The target is a bacterial thioesterase.

Target sequence: MTDITPTLADYPYKVTIATRWQDNDAYGHINNVVYYGFFDTAVNRFLIEEGGLDIHNGQTVAYVVSSQCQYIAPAAYPEDIFVGLRVIKIGRSSVTYGLSVYAGENKRRVAHGQFVHVFVDRKTDKAIPIPVNVKAALESIVEVM

Starting minibinder sequence: QPHWPNRTVVAVDVPRPDGRITRILAILNPDGTIDRVYAADMRNGVQGEPREVSIRDLSAEVIRRLLAAAR

Modelled complex:
């Protein structure tokens, strides 16, 4: 059991996301469900840039079959969002990602969670092996923090 | 306030018969029951704008998947 809270620097892959005015809800904070868009951004950027995934013309797509996120503290526009990403587990057709979200100039940790992607054939929706180049990229960020 | 800290959110992606993918998100109460539910259309693997929906609009299978994700 780890009793040390990770910092952004502990993550092997990081993405900075500028927030938008519309990310705030009526209470002046980013709605918890909006954070899932930040997670999608970080994961898909990794898969495209590092894994070479062709989101437009490729035969492979990924679905989030399960996700859980714990929210620690609020964040708000115009704070920047910093997402740390690592891979917890790689299966034949699935990947479990671990993520933490940091916000603002001081990069305080505001959320953390896990995502499970299943890779499927775009035409049949059946699970398929993770493409070789995507798997190699995922393996490069499997480090335990 | 529906967006308090120390809440858990769970999500599942649901393929639709017309080929679209809808993400269903649930904000959980501390006791693990569902407080609020949102739906968002997925575009190229990225979540679109979430809209609150009624839990009554969800199938039993989707509800089971959401609660399983909470564990």
């Amino acid at each position: 059991m780890t009793d040390i809270t990770p910092t952004l620097a502990d993550y092997p892959y990081k993405v900075t996301i500028a927030t938008r005015w519309q990310d705030n809800d009526a209470y002046g904070h980013i709605n918890n469900v909006v954070y899932y868009g930040f997670f999608d951004t970080a994961v898909n950027r990794f898969l495209i840039e590092e894994g070479g995934l062709d989101i437009h013309n490729g035969q492979t797509v990924a679905y989030v079959v399960s996700s859980q996120c714990q929210y620690i503290a609020p964040a708000a526009y115009p704070e920047d969002i910093f997402v740390g990403l690592r891979v917890i587990k790689i299966g034949r057709s699935s990947v479990t990602y671990g993520l933490s979200v940091y916000a603002g100039e001081n990069k305080r940790r505001v959320a953390h969670g896990q995502f499970v992607h299943v890779f499927v054939d775009r035409k049949t929706d059946k699970a398929i092996p993770i493409p070789v180049n995507v798997k190699a990229a995922l393996e490069s960020i499997v480090e335990v923090m | 306030q529906p967006h308090w800290p120390n809440r858990t959110v769970v999500a599942v992606d649901v393929p639709r018969p017309d080929g679209r993918i809808t993400r269903i998100l649930a904000i959980l109460n501390p006791d693990g029951t569902i407080d609020r539910v949102y739906a968002a259309d997925m575009r190229n693997g990225v979540q679109g704008e979430p809209r609150e929906v009624s839990i009554r609009d969800l199938s039993a299978e989707v509800i089971r998947r959401l609660l399983a994700a909470a564990r």

Every structure and outcome described here is a computed view of the interface, and none was measured in a laboratory.

The first mutant carries p.Trp4Tyr in the binder's N-terminal loop, where tryptophan only grazes target Asn32. Predicted affinity rises, and the swap is kept. Tyr4 rests against target Tyr71, although binder Pro2 loses its contact with target Tyr27. The smaller ring probably settles more easily beside the target's tyrosine.

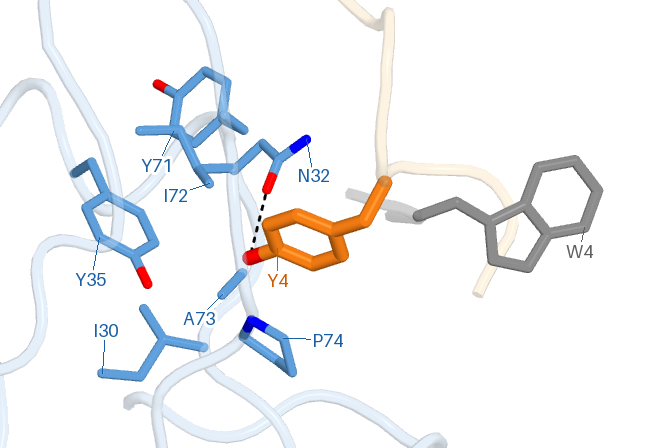
The p.Trp4Tyr swap, with the old side chain in gray, the new one in orange and target residues, including Asn32 and Tyr71, in blue. The close-ups each come from a single predicted structure, whose polar contacts are dashed; some don't hold up in repeat predictions, and the text doesn't count them.

In the binder's second strand, p.Arg23Leu replaces an arginine that forms a salt bridge with target Asp40. Computed binding goes down sharply. Leu23 touches target Tyr36, but binder Val9 loses its contacts with that tyrosine, and binder Gly45 its hydrogen bond to target Asn44. A hydrophobic contact apparently cannot replace the charge pair.

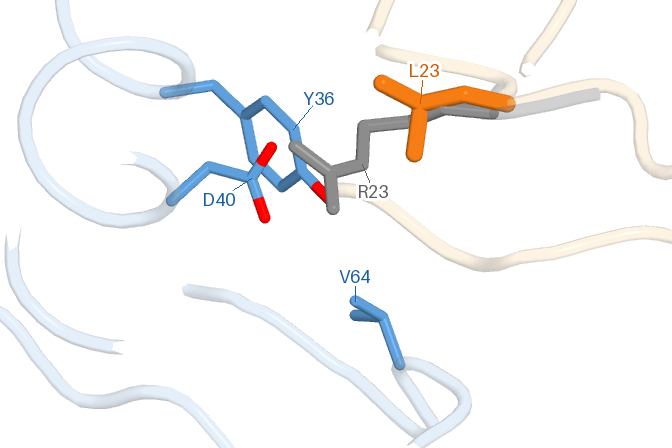
The p.Arg23Leu swap beside target Tyr36, Asp40 and Val64.

The mutant p.Tyr4Arg/p.Thr8Val/p.Val46Thr alters residues that lie against target Tyr71, Gln68 and Asp40, respectively. The predicted effect is negative. Val8 still meets Gln68, but Arg4 has no stable partner and Thr46 only brushes target Asp40 and Asn44. Lost packing in either loop could be responsible, though the swaps are not separated.

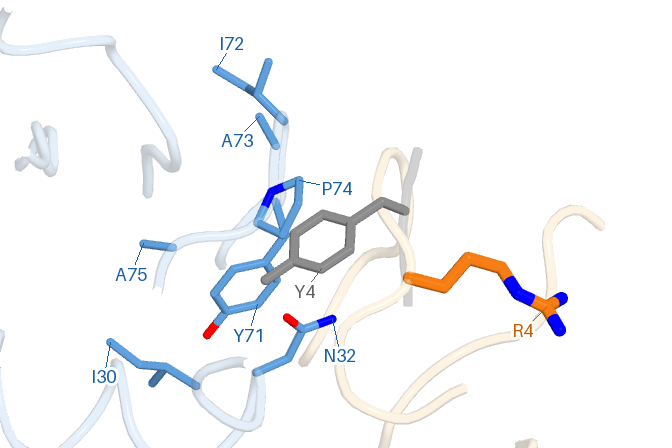
The p.Tyr4Arg swap near target Asn32, Tyr71 and Pro74.

With p.Val46Met, a binder loop valine that sits against target Asp40 becomes methionine. The modelled interaction gets stronger, making this the best design so far. Met46 reaches target Thr41 as well as Asp40, and binder Arg23 gains a contact with target Tyr36. The longer, flexible side chain likely covers more of the target helix.

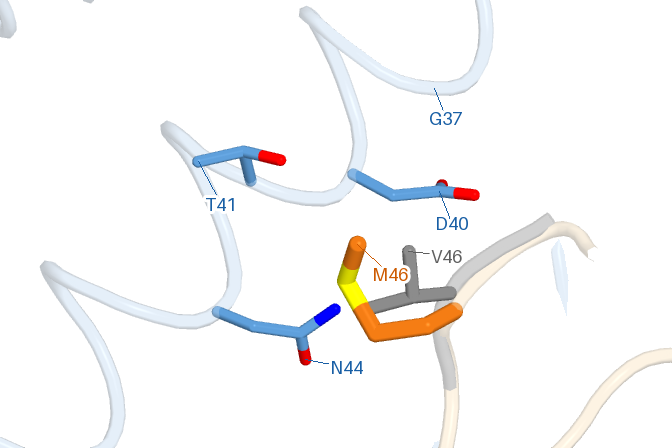
The p.Val46Met swap with target Gly37, Asp40, Thr41 and Asn44.

Next comes p.Gln1Lys/p.Pro50Tyr/p.Arg71Tyr. Binder Pro50 lies on target Val33, while the terminal Gln1 and Arg71 skim target Tyr27 and Gln68, respectively. The combination is predicted to destabilize the complex greatly. Tyr50 and the binder's new Tyr71 keep the old contacts, and Lys1 finds no lasting one. Despite gains elsewhere, binder Ile27 leaves target Val33, and binder Gly45 loses its bond to target Asn44. A bulky ring at position 50 may disturb its neighbours, but no single swap can be blamed.

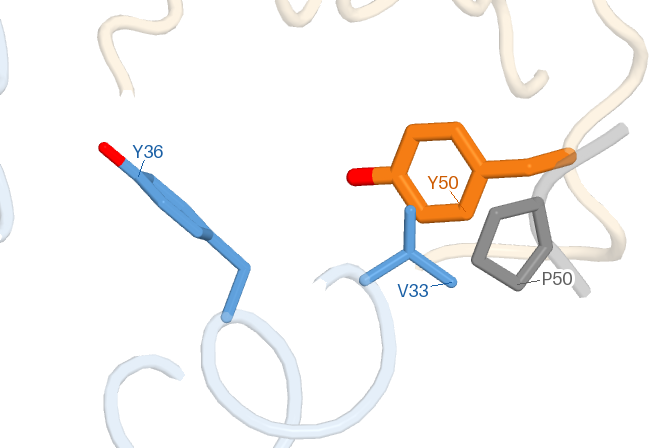
The p.Pro50Tyr swap beside target Val33 and Tyr36.

The swap p.Leu25Met changes a second-strand leucine nestled against target Val33 and Tyr36. Predicted affinity is essentially unchanged, and leucine stays. Met25 touches the same pair, while some hydrogen bonds shift elsewhere. This hydrophobic patch seems to accept either side chain.

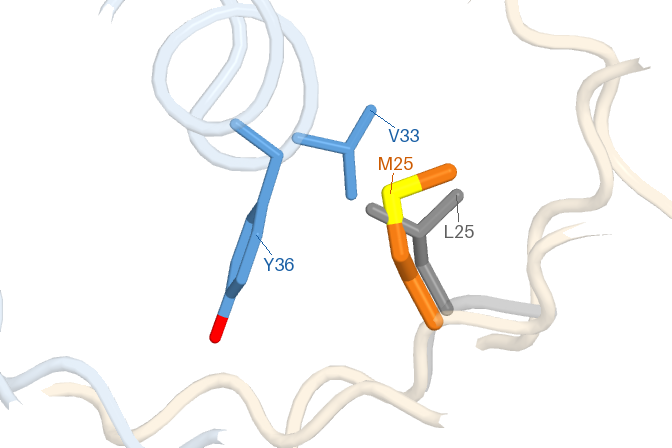
The p.Leu25Met swap with target Val33 and Tyr36.

In the binder's first strand, p.Ala11Gly replaces an alanine that contacts target Tyr36 and pairs its backbone with target Ser67. Computed binding holds about level, so the swap is not adopted. Gly11 gives up the Tyr36 packing but keeps the bonds to Ser67, suggesting that the backbone matters more here than the methyl group.

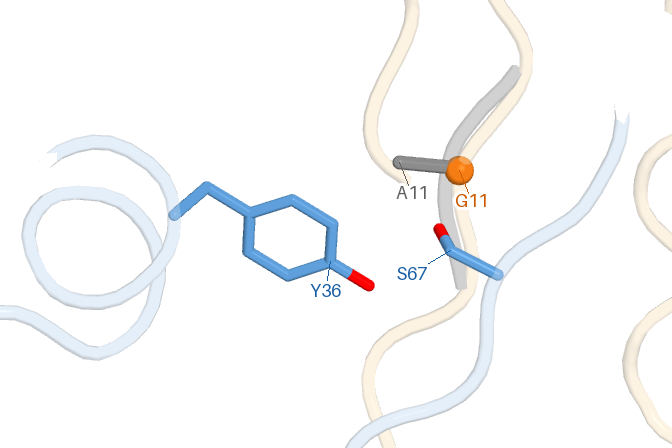
The p.Ala11Gly swap near target Tyr36 and Ser67.

The mutant p.Met46Thr exchanges the methionine that spans target Asp40 and Thr41. The modelled interaction gets weaker. Thr46 makes only glancing contact with target Asp40 and Asn44. Like valine, threonine is short and branched, and it probably lacks methionine's reach.

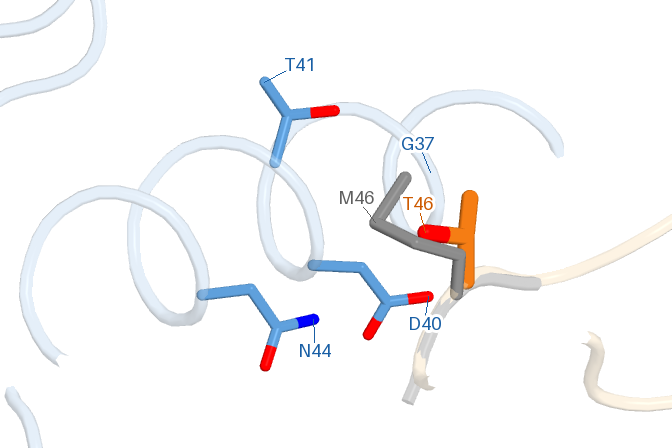
The p.Met46Thr swap beside target Asp40, Thr41 and Asn44.

With p.Ala11Asp, a carboxylate goes where alanine meets target Tyr36 and Ser67. Predicted affinity falls steeply. Asp11 still touches Tyr36 and hydrogen-bonds to Ser67, but the backbone-to-backbone bond there is gone, as is the one between binder Arg7 and target Tyr71. Since alanine and glycine both fit, the larger, charged group likely pries the paired strands apart.

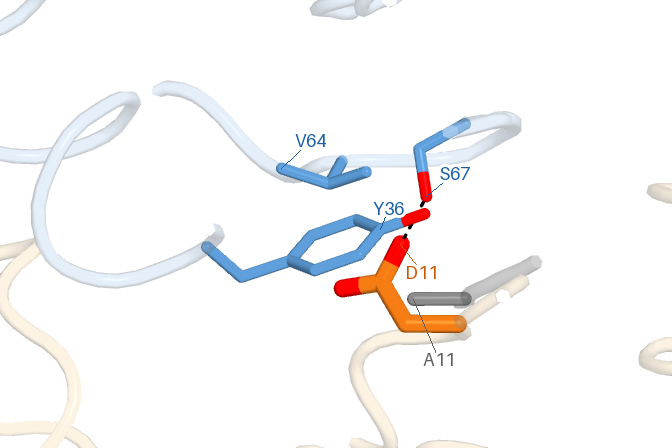
The p.Ala11Asp swap with target Tyr36, Val64 and Ser67.

Earlier in the same strand, p.Arg7Asn changes the residue whose backbone pairs with target Tyr71. It is predicted to destabilize the complex. Asn7 preserves the pairing, while binder Ala11 loses a bond to target Ser67 and binder Thr8 gains one to target Gln70. These mixed changes do not clearly explain the result.

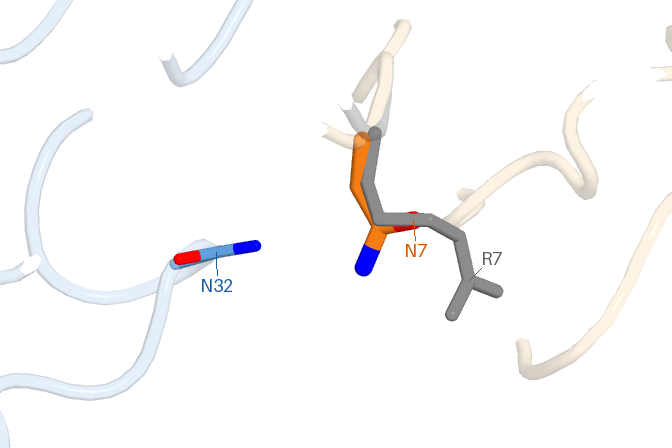
The p.Arg7Asn swap near target Asn32.

The mutant p.Arg7Trp/p.Ile21Tyr/p.Gln47Glu alters that arginine again, along with Ile21, which lies on target Tyr63, and Gln47, which touches target Tyr36 and hydrogen-bonds to target Val33 and Asp40. The predicted effect is strongly negative. Trp7 adds packing against target Asn32 and Tyr71, and Tyr21 stays on Tyr63, but Glu47 holds no consistent contact, and binder Leu25 and Ile27 come away from Val33. Repulsion between Glu47 and target Asp40 is plausible, although either new ring could also contribute.

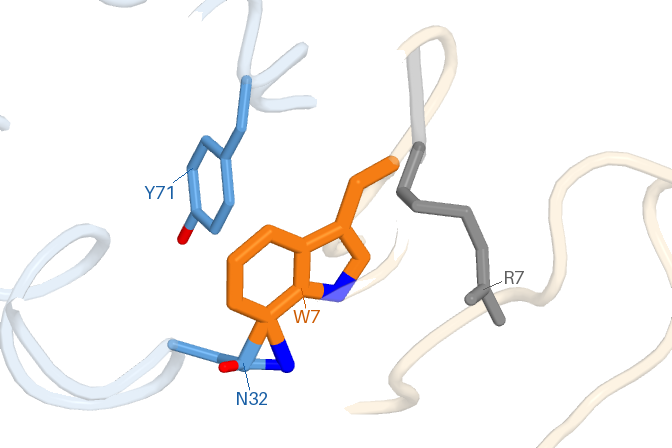
The p.Arg7Trp swap beside target Asn32 and Tyr71.

In the N-terminal loop, p.Pro5Arg replaces a proline resting on target Ile72. Computed binding goes down. Arg5 only skims target Tyr71 and Ile72, although its binder neighbours pick up contacts with target Asn32 and Pro74. Proline's compact, rigid ring probably suits this nonpolar spot better than a long, charged chain.

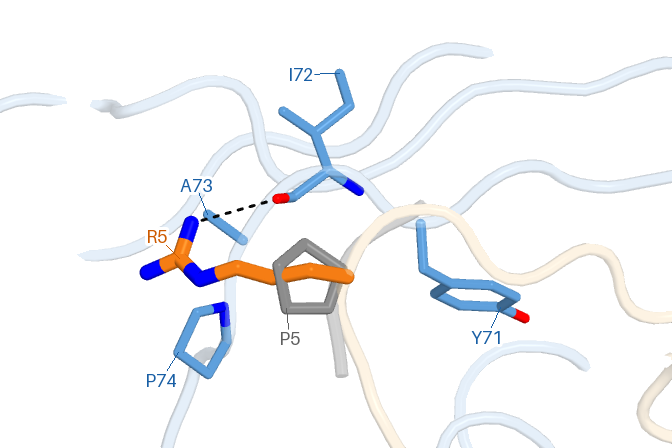
The p.Pro5Arg swap with target Tyr71, Ile72, Ala73 and Pro74.

Nearby, p.Pro2Leu changes a proline that lies against target Tyr27 in the best design so far. The modelled interaction gets much weaker. Leu2 makes only marginal contact with target Asp25, Tyr27 and Asn31. Proline often stacks well on aromatic rings, and it may also hold this end of the binder in shape.

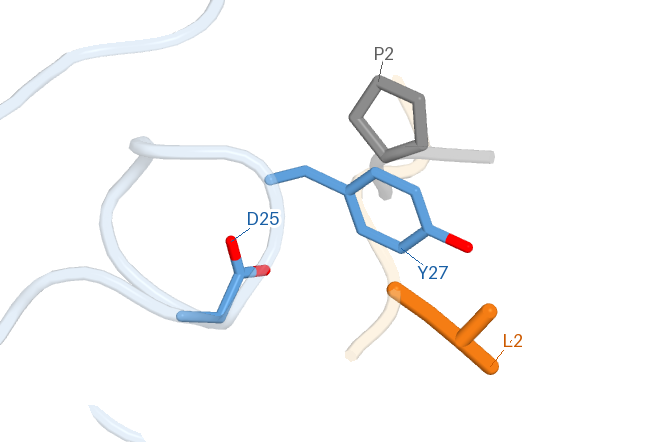
The p.Pro2Leu swap near target Asp25 and Tyr27, with the old binder laid onto the new pose.

The mutant p.Gln1Leu/p.Asp13Phe/p.Gly45Asn affects three separate sites. Binder Gln1 grazes target Tyr27, Asp13 bonds to the backbone of target Val64 through both its backbone and side chain, and the Gly45 backbone bonds to target Asn44. Predicted affinity falls sharply. The binder cannot be placed reliably, so its new contacts are unknown. Phenylalanine cannot make aspartate's side-chain bond, and the loop may need glycine's flexibility, but neither idea is tested alone.

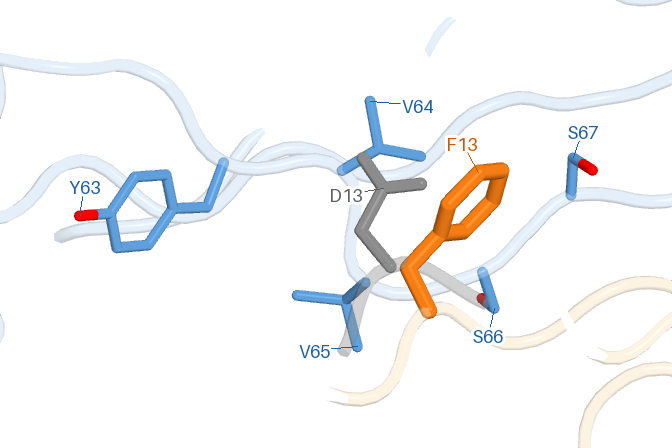
The p.Asp13Phe swap beside target residues Tyr63 through Ser67.

In p.Ala11Gly/p.Ile21Val/p.Leu25Met, the outgoing alanine contacts target Tyr36 and Ser67, the isoleucine target Tyr63, and the leucine target Val33 and Tyr36. Together the swaps are predicted to stabilize the complex, and all three are carried forward. Gly11 keeps its bonds to Ser67 and adds a backbone hydrogen bond to Tyr36. Val21 and Met25 retain the existing partners, and binder Thr8 bonds to target Gln70. The glycine and methionine swaps were each about neutral alone, so the gain may come from Val21 or from a joint repacking.

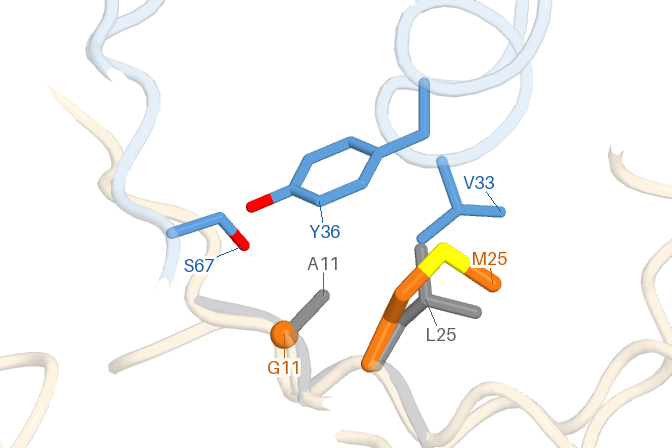
The p.Ala11Gly/p.Leu25Met swaps with target Val33, Tyr36 and Ser67.

At the binder's N terminus, p.Gln1His replaces the glutamine that lightly touches target Tyr27. Computed binding goes down by a wide margin, and glutamine stays. His1 settles against Tyr27, but the backbones of binder Gly45 and Gln47 lose their bonds to target Asn44 and Asp40. The closer terminal contact may shift the binder at the expense of that loop.

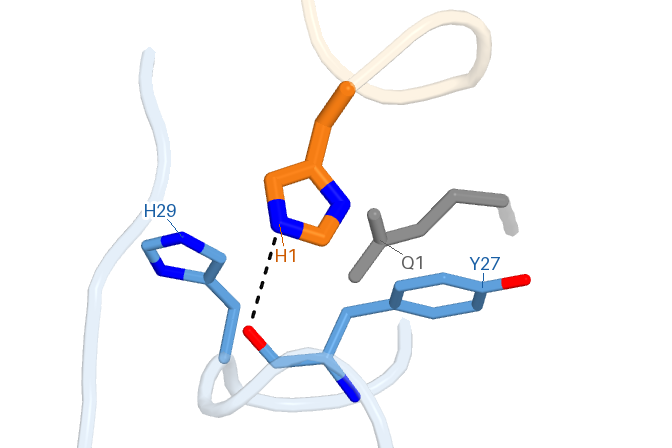
The p.Gln1His swap near target Tyr27 and His29, with the old binder laid onto the new pose.

The best design overall is p.Trp4Tyr/p.Ala11Gly/p.Ile21Val/p.Leu25Met/p.Val46Met. Its predicted binding is far stronger than that of the starting design, and its interface is modelled with confidence.

Final sequence: QPHYPNRTVVGVDVPRPDGRVTRIMAILNPDGTIDRVYAADMRNGMQGEPREVSIRDLSAEVIRRLLAAAR

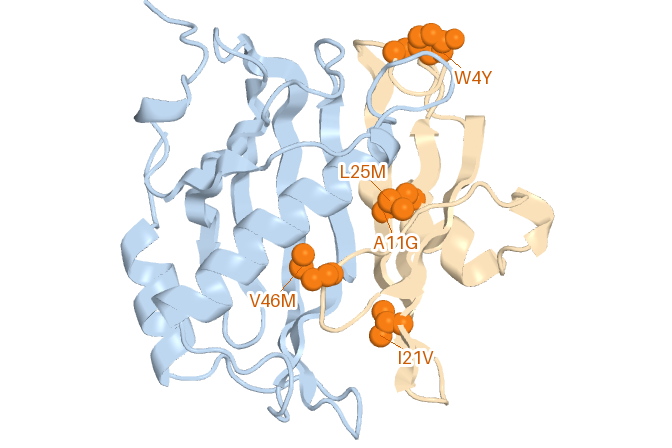
The whole final complex, with the target in pale blue, the binder in pale orange and the side chains that differ from the start as orange spheres.

For this target, the predictions favor a binder strand whose backbone, from Asn6 to Asp13, pairs with target Tyr71, Cys69, Ser67 and Val64. Binder position 11 should be glycine or alanine rather than aspartate, and arginine does better than asparagine at 7. Along the target helix, they favor binder Arg23 opposite Asp40, leucine or methionine at 25 over Val33 and Tyr36, and a long methionine at 46 reaching Thr41, flanked by the hydrogen bonds of binder Gly45 and Gln47. An aliphatic residue at binder position 21 covers target Tyr63. In the binder's N-terminal loop, they favor keeping Gln1, Pro2 and Pro5, and prefer tyrosine to tryptophan at 4, although its contact with target Tyr71 does not persist in the final model. They disfavor removing the salt bridge, shortening residue 46, and gaining a peripheral contact at the cost of backbone hydrogen bonds.